The target is a Holliday junction resolvase from Methanoregulaceae, one of the enzymes that cut four-way DNA junctions; the stretch used here may be a single domain. Target sequence: MPGLERTRGRRVEYLARDRLRSRGFCVIRSAGSRAPVDLVAGRHREVLFVQARRTRRPLADARAVVSRYPGEITRLQAMLRRIELPVQLWLYTDAGGWRIFTIHAGGIAEVSGDDT

The binder is a nanobody, a single antibody domain that reaches its target mostly through three loops, CDR1, CDR2 and CDR3. Starting binder: QVKLEESGGGLVQAGGSLRLSCAASGSISIIKYIGWFRQAPGKEREFVADINWKSGRTYYADSVKGRFTIYRDNYKNTVYLQMNSLKPEDTAVYYCNALGLSLIKDYWGQGTQVTVSS

Predicted structure:
């Protein structure tokens, strides 16, 4: 089913854009299928790179997230090594909440609810 | 959790000065930027100034540059906003704000009123 993953991600990236805007970010949405992330957001001289996905399954922890999105996380880590700017994976759940993961060279770490 | 407590607001004549204080407590190690926003009645909350917690680098909105100075006391976990040459348009509720290292979560104080009479 070519294009199906892109169709699902398109809606969730607008939700992520709106959330970032509500927190004061100026947000640029990536064009085209070859962009490395969905969103680039700026605030207070910071640039944040965000990839957004919708998940329908509960994922217990960061290990489960890596198992679910291994190619995606590897690609985000490759980008992180070149830009050395913050990169995050945002997962929108069926319950309507966000789970946010910081991409590190050696893995990912979930951002606590207090810092989201 | 980060907790922010503002003080120092009040009534002042145009041309006068005030100094605002913001005391940070709790999980302060997660702070990246701390500073001030303000909101006048019927207007959107707007950025005033901030300071990078570790480097001390400051940034100011154009409307206050040259009149306001932000600085930090490293020993007290307190940020100050020195406001000089105050104008009636500076009248607002001033909110201390901290942005965490994730760049996502803001923490806000309760606000302190600054009123500049002509």

Residues are numbered sequentially along each chain as shown, so the binder's numbers don't follow an antibody numbering scheme. Every structure and every binding outcome described here is a computer prediction, not a laboratory observation.

The site on the target is strongly charged. Arg23, Arg43 and Arg45 give it positive character, Glu46, Asp114 and Asp115 add negative charge, and His44, Pro86, Gln88 and Trp90 supply polar and nonpolar surface between them. In the starting model, the binder's Asp50 (CDR2) and Asp106 (CDR3) form salt bridges with the target's Arg45 and Arg43, while Lys32 (CDR1) pairs with Glu46. Tyr33 (CDR1) bonds to Glu46 and to the backbone of His44. Further along CDR3, Leu103 lies against Glu46 and Pro86, and Ile104 against Gln88, Trp90 and Thr116.

## Serine at 50, arginine at 106

The first design puts serine in place of Asp50 and arginine in place of Asp106. Binder against target, the prediction is a regression from the working design, which stays as it was. Before the change, Asp50 pairs with the target's Arg45 and Asp106 with its Arg43. Afterwards the model can't place either new side chain reliably. A likely reason is charge: two acids that face arginines are gone, and one has become a base. The two mutations come together, so their shares can't be separated.

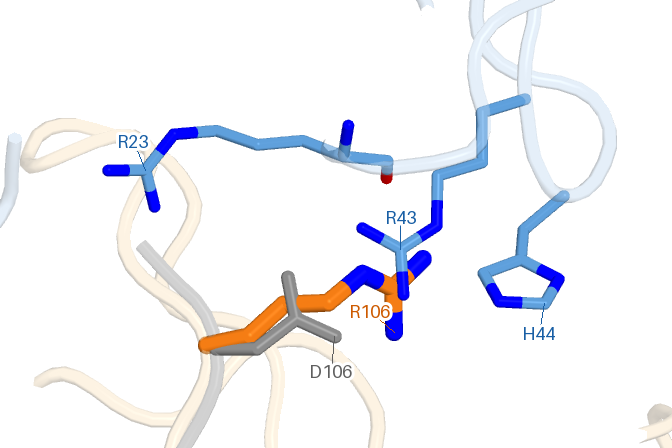
Arginine in place of Asp106, laid onto the earlier design's pose, with the old side chain in gray, the new one in orange and the target's Arg23, Arg43 and His44 in blue. In every panel, a dashed line is a polar contact in that particular model; the discussion ignores those that don't recur across predictions.

## Glutamine at 106

This design makes one mutation, glutamine in place of Asp106 in CDR3. Set against the working design, the variant is predicted to be a weaker binder of the target, and it is dropped. Glutamine is polar and not much larger than aspartate, but it carries no charge, so it can't form the salt bridge that Asp106 makes with the target's Arg43. That loss probably matters, though the new side chain has no dependable position in the model.

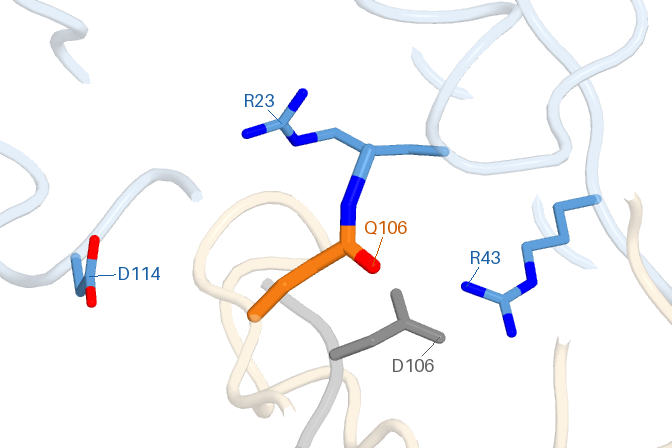
Glutamine in place of Asp106, with the target's Arg23, Arg43 and Asp114.

## Asparagine at 32, alanine at 100

Here asparagine takes the place of Lys32 in CDR1, and alanine the place of Gly100 in CDR3. Together the mutations appear to impair binding in the prediction, and the working design doesn't change. Lys32 starts out against the target's Glu46 in a salt bridge, while Gly100 makes only marginal contact with Asp115. Neither replacement is placed with confidence. Losing lysine's positive charge opposite a glutamate is a plausible cause, but alanine's part remains unknown.

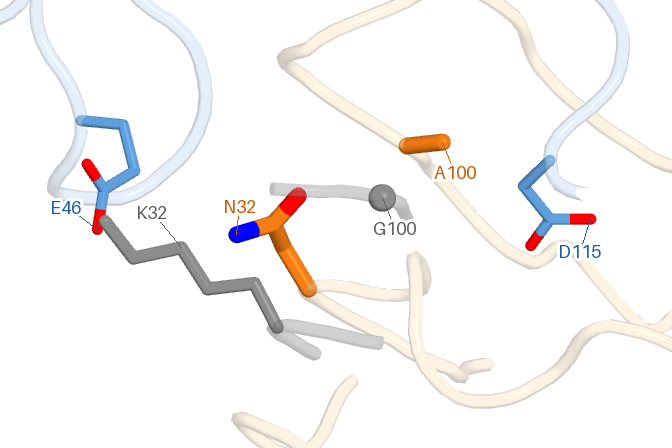
Asparagine in place of Lys32 and alanine in place of Gly100, with the target's Glu46 and Asp115.

## Leucine at 30, tryptophan at 107

The next design has leucine in place of Ile30 in CDR1 and tryptophan in place of Tyr107 at the end of CDR3. As long as both are included, the binder is predicted to outbind the working design, so both are carried forward. The contacts don't explain why. Ile30 has no steady partner on the target, and Leu30 only grazes Asp114 and Asp115. Tyr107 gives up a hydrogen bond to the backbone of Asp114, and Trp107 grazes the same two aspartates. Other contacts fade too, including Tyr33's bond to the His44 backbone and the backbone bond from Ile104 to Arg23. The gain belongs to the pair, and neither mutation can claim it alone.

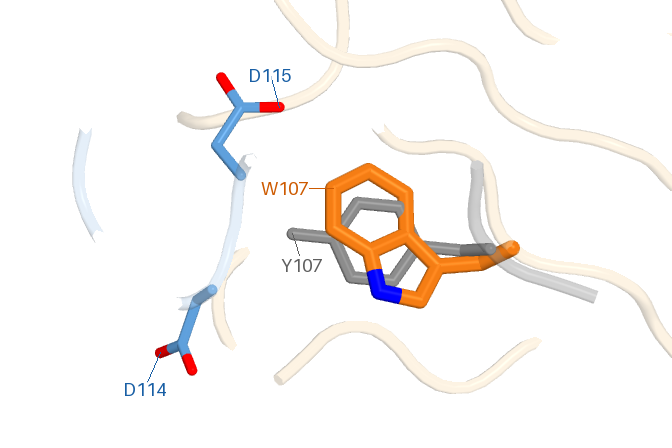
Tryptophan in place of Tyr107, with the target's Asp114 and Asp115.

## Threonine at 103

This mutation is threonine in place of Leu103, in the middle of CDR3. If it is introduced, binding to the target is predicted to weaken by a large margin, and leucine stays. Leu103 lies against the target's Glu46 and Pro86, whereas threonine has no position the model trusts. Threonine is smaller and more polar, so it probably can't replace the nonpolar surface that leucine offers there.

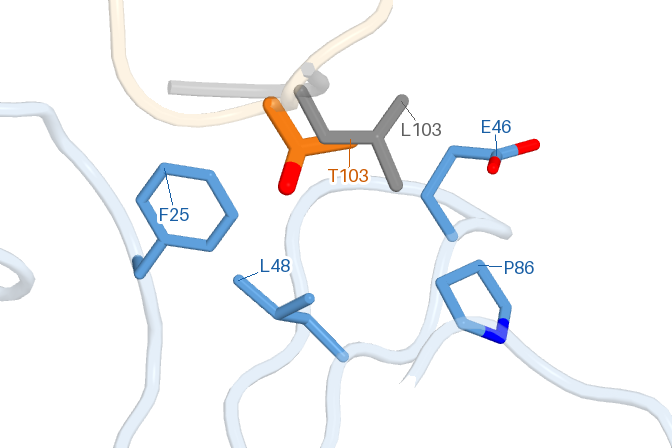
Threonine in place of Leu103, with the target's Phe25, Glu46, Leu48 and Pro86.

## Valine at 104

Next door, valine goes in place of Ile104. Binder against target, this is predicted to be a large improvement on the working design, and Val104 is carried forward. Ile104 touches the target's Phe25, Trp90 and Thr116. Val104 keeps Trp90 and adds Gln88, Ile100 and Val111.

The whole pose shifts as well. Asp50 now pairs with the target's Arg43 instead of Arg45, Lys32 settles against Glu46 again, and Phe37 from the framework meets Arg23. Tyr59 loses its contact with Arg45, and Ser102 loses a backbone bond to Asp115. Valine is nonpolar like isoleucine but slightly smaller, which may let it sit better among these mostly nonpolar neighbors. How much of the gain comes from the side chain itself and how much from the shift is unclear.

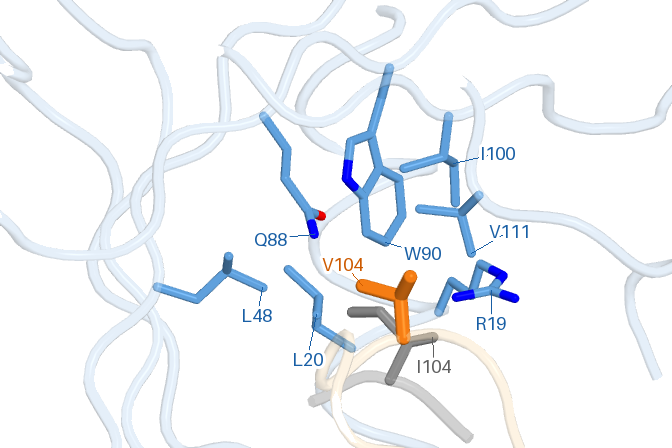
Valine in place of Ile104, with the target's Gln88, Trp90, Ile100 and Val111 among the residues drawn.

## Tyrosine at 102

This design places tyrosine where Ser102 stands in CDR3. The variant, set against the working design, is predicted to be a much weaker binder of the target, and serine is kept. The listed contacts give little warning. The backbone of residue 102 still bonds to the target's Gln88, and the side chain still touches Val111, adding the target's own Thr102. Tyrosine is far bulkier than serine, so crowding is a reasonable guess, but the contacts don't show it.

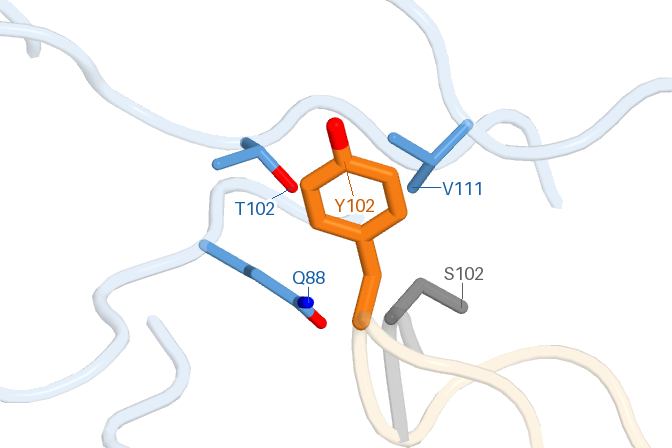
Tyrosine in place of Ser102, with the target's Gln88, Thr102 and Val111.

## Histidine at 59

In CDR2, histidine goes in place of Tyr59. The mutation appears to improve binding to the target in the prediction, and it joins the working design. Both side chains rest against the target's His44, so the direct contact hardly changes. Elsewhere, the framework's Trp108 gains a contact with Arg23. Histidine keeps an aromatic ring in a smaller, more polar form, which may suit this spot, although the contacts alone don't settle the matter.

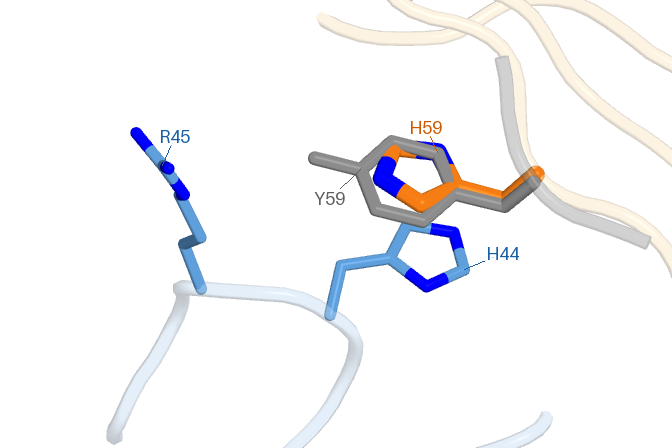
Histidine in place of Tyr59, with the target's His44 and Arg45.

## Serine at 103, phenylalanine at 104

Two neighbors in CDR3 change at once, with serine in place of Leu103 and phenylalanine in place of Val104. As long as they are included, the binder is predicted to underperform the working design badly, so neither is kept. The loop takes up a new arrangement. Ser103 assumes the backbone bond to the target's Gln88 and the contact with Val111, both of which Ser102 gives up. Phe104 moves to Phe25, Glu46, Leu48 and Pro86, leaving the surroundings that valine had and the backbone bond to Arg19. A small polar residue at 103 and a large aromatic one at 104 probably disturb the loop's fit, but this design can't say which does more harm.

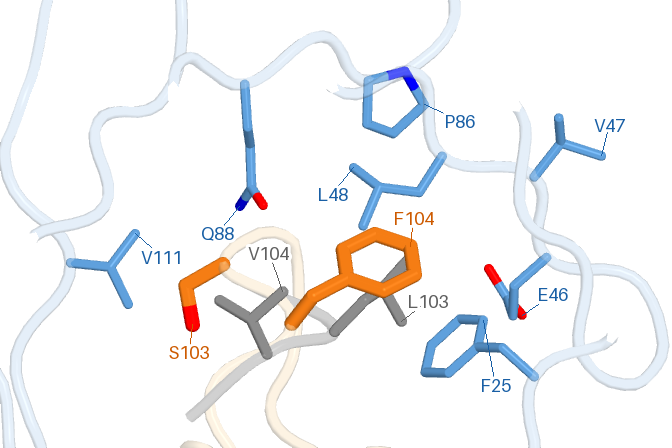
Phenylalanine in place of Val104 and serine in place of Leu103, with the target's Phe25, Glu46, Leu48, Pro86, Gln88 and Val111 among the residues drawn.

## Asparagine at 33

This mutation is asparagine in place of Tyr33 in CDR1. If it is introduced into the binder, binding to the target is predicted to weaken, and tyrosine remains. Tyr33 lies against the target's His44 and Glu46 and hydrogen-bonds to Glu46. Asn33 makes only slight contact with Arg43 and His44. Asparagine is polar but small and has no ring, so it likely can't cover the same surface.

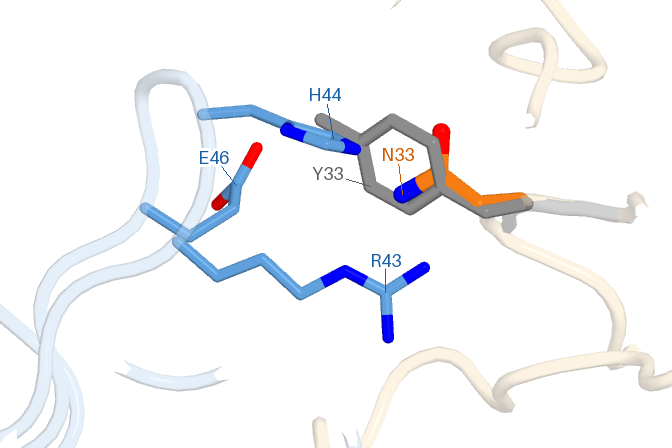
Asparagine in place of Tyr33, with the target's Arg43, His44 and Glu46.

## Phenylalanine at 33, alanine at 102

Now phenylalanine goes in place of Tyr33 and alanine in place of Ser102. Binder against target, the pair is predicted to be a large regression from the working design, and it goes no further. Phe33 still covers the target's His44 and Glu46 but loses the hydrogen bond to Glu46. Ala102 keeps its backbone bond to Gln88 and its contact with Val111. His59 gains a hydrogen bond to His44, while Val104 loses Gln88 and Trp108 loses Arg23. Both mutations remove a hydroxyl group, which may be the common cost, but their effects are mixed here.

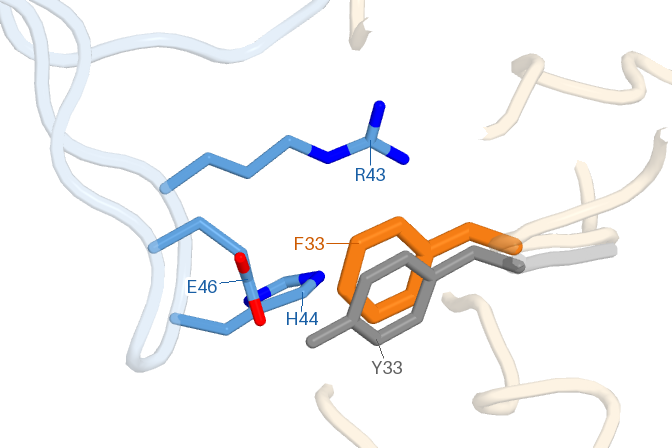
Phenylalanine in place of Tyr33, with the target's Arg43, His44 and Glu46.

## Isoleucine at 50

Isoleucine replaces Asp50 in CDR2. Set against the working design, the variant is predicted to be a much weaker binder of the target, so aspartate stays. Asp50 has a salt bridge with the target's Arg43, plus a hydrogen bond to His44 and contact with its surface. Isoleucine is nonpolar and can form neither the salt bridge nor the hydrogen bond, which is the likely problem. The model gives it no reliable placement.

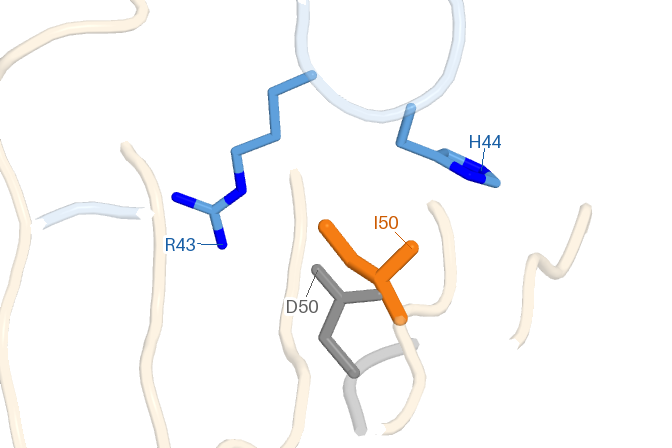
Isoleucine in place of Asp50, with the target's Arg43 and His44.

## Phenylalanine at 33, alone

This design carries phenylalanine in place of Tyr33 without any partner. The mutation appears to impair binding to the target in the prediction, and the working design holds. Phe33 still rests against the target's His44 and Glu46, so what goes at this position is the hydrogen bond to Glu46. Val104 also loses its contact with Gln88. Since tyrosine and phenylalanine differ only by a hydroxyl group, that group probably earns its place. The predicted loss is smaller than when alanine at 102 came along, which hints that the alanine adds harm of its own.

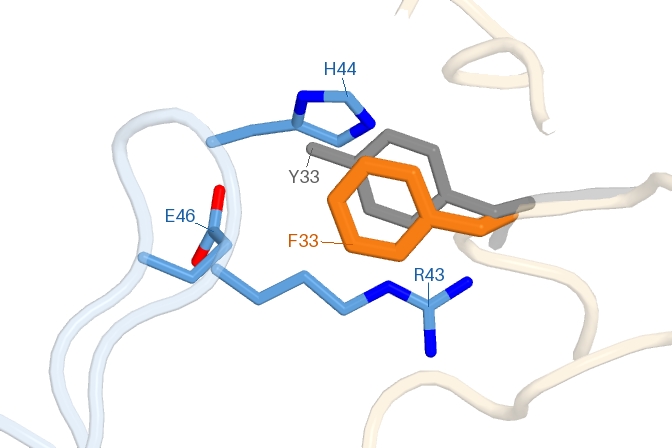
Phenylalanine in place of Tyr33, shown with the target's Arg43, His44 and Glu46.

## Lysine at 102

Lysine goes in place of Ser102. As long as it is included, the binder is predicted to fall far behind the working design, and serine is retained. Again the contacts at the position itself survive: the backbone bond to the target's Gln88 and the touch on Val111. The losses are elsewhere, where Val104 leaves Gln88 and Trp108 leaves Arg23. Lysine is long and charged where serine is small and neutral, so the side chain probably suits this place poorly.

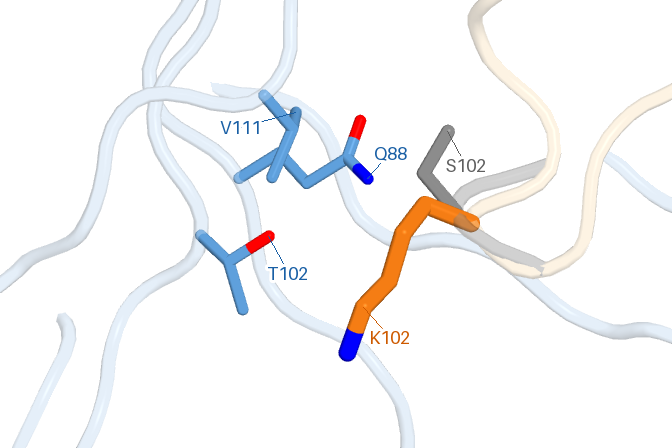
Lysine in place of Ser102, with the target's Gln88, Thr102 and Val111.

## Serine at 57, phenylalanine at 99

This design has serine in place of Arg57 in CDR2 and phenylalanine in place of Leu99 at the start of CDR3. If both are introduced, binding to the target is predicted to weaken greatly, and both are set aside. Arg57 sits near the target's Arg45, a like charge, so removing it might have been expected to help. Leu99 lies against Phe25 and Arg43. Neither new side chain is placed reliably, so the contacts can't show which mutation does the damage. Phenylalanine's extra bulk is one possible cause.

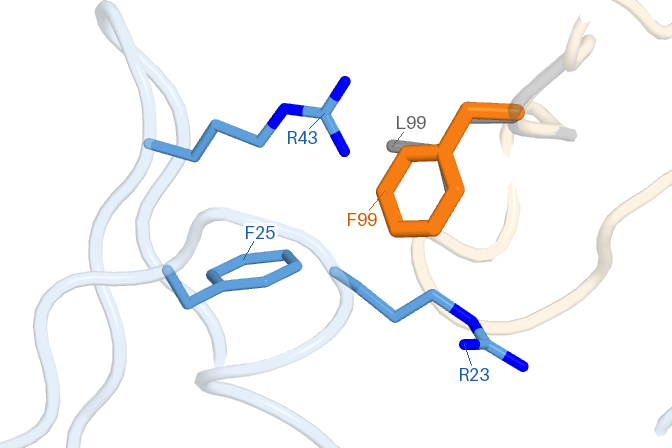
Phenylalanine in place of Leu99, with the target's Arg23, Phe25 and Arg43.

## Threonine at 50

Threonine takes the place of Asp50. Binder against target, the prediction is a regression from the working design, and aspartate stays once more. Thr50 still touches the target's His44, but the hydrogen bond to that residue and the salt bridge with Arg43 are gone. Tyr33 also loses its contact with His44. Threonine is polar but uncharged, so the missing negative charge is the simplest explanation.

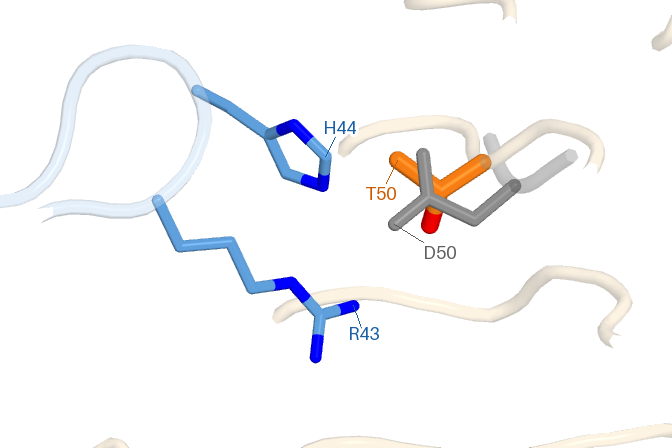
Threonine in place of Asp50, with the target's Arg43 and His44.

## Serine at 50, phenylalanine at 104

Serine in place of Asp50 is joined by phenylalanine in place of Val104. Set against the working design, the variant is predicted to be a much weaker binder of the target, and neither mutation is adopted. Ser50 keeps a hydrogen bond to the target's His44 but not the salt bridge with Arg43. Phe104 keeps its backbone bond to Arg19 and its contacts with Trp90 and Ile100, adds Arg19 and Trp98, and loses Gln88 and Val111. Lost charge at 50 and excess size at 104 are both plausible causes, and they can't be separated here.

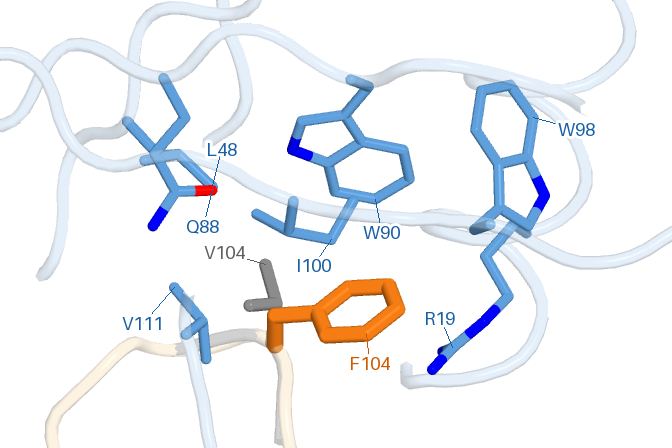
Phenylalanine in place of Val104, with the target's Arg19, Gln88, Trp90, Trp98, Ile100 and Val111 among the residues drawn.

## What this target wants from a binder

The best design overall is the working design that came out of histidine at 59. It carries Leu30, His59, Val104 and Trp107, and it is predicted to bind far better than the starting binder. Final sequence: QVKLEESGGGLVQAGGSLRLSCAASGSISLIKYIGWFRQAPGKEREFVADINWKSGRTHYADSVKGRFTIYRDNYKNTVYLQMNSLKPEDTAVYYCNALGLSLVKDWWGQGTQVTVSS

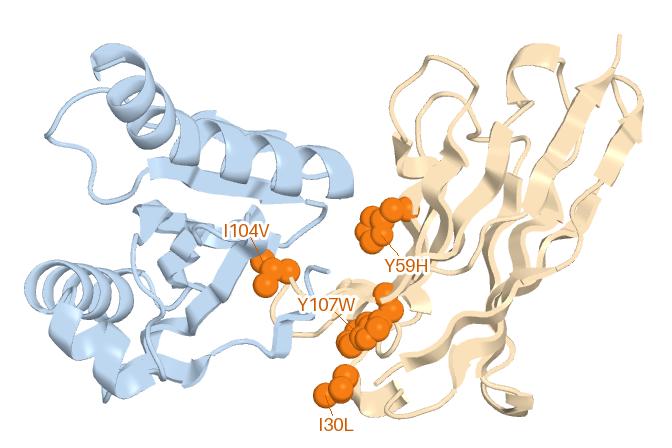
The whole final complex, with the target in pale blue, the binder in pale orange and the side chains that differ from the start as orange spheres.

The predictions favor a binder that answers the target's arginines with acids. Position 50 wants aspartate, facing Arg43 in the final model; isoleucine and threonine each do worse there, and serine fares no better in the two pairs that contain it. Position 106 also favors aspartate, which pairs with Arg43 at the start and Arg23 at the end. Glutamine, of similar shape but without the charge, is predicted to be weaker. Opposite Glu46, the positive charge of Lys32 looks useful, though its only test came with a second mutation.

Position 33 favors tyrosine, which combines a ring that covers His44 and Glu46 with a hydroxyl group that bonds to Glu46. Phenylalanine keeps only the ring, asparagine keeps neither, and both are predicted to cost binding.

In the middle of CDR3, size matters as much as polarity. Position 103 favors leucine over threonine, and probably over serine. Position 104 favors a compact nonpolar side chain: valine is predicted to beat isoleucine by a wide margin, and phenylalanine appears in two poor designs, each with a partner. Position 102 favors serine, since tyrosine and lysine are both predicted to be much worse even with their local contacts intact, and alanine did poorly in a pair. Something small and polar seems to be needed there, for reasons the contacts don't reveal.

Histidine is favored over tyrosine at 59. Leucine at 30 and tryptophan at 107 are favored only as a pair, and leucine at 99 is best left alone until phenylalanine is tested by itself. What to avoid, on these predictions, is giving up the acids that face the arginines, putting polar side chains at 103, and adding bulk at 102 or 104.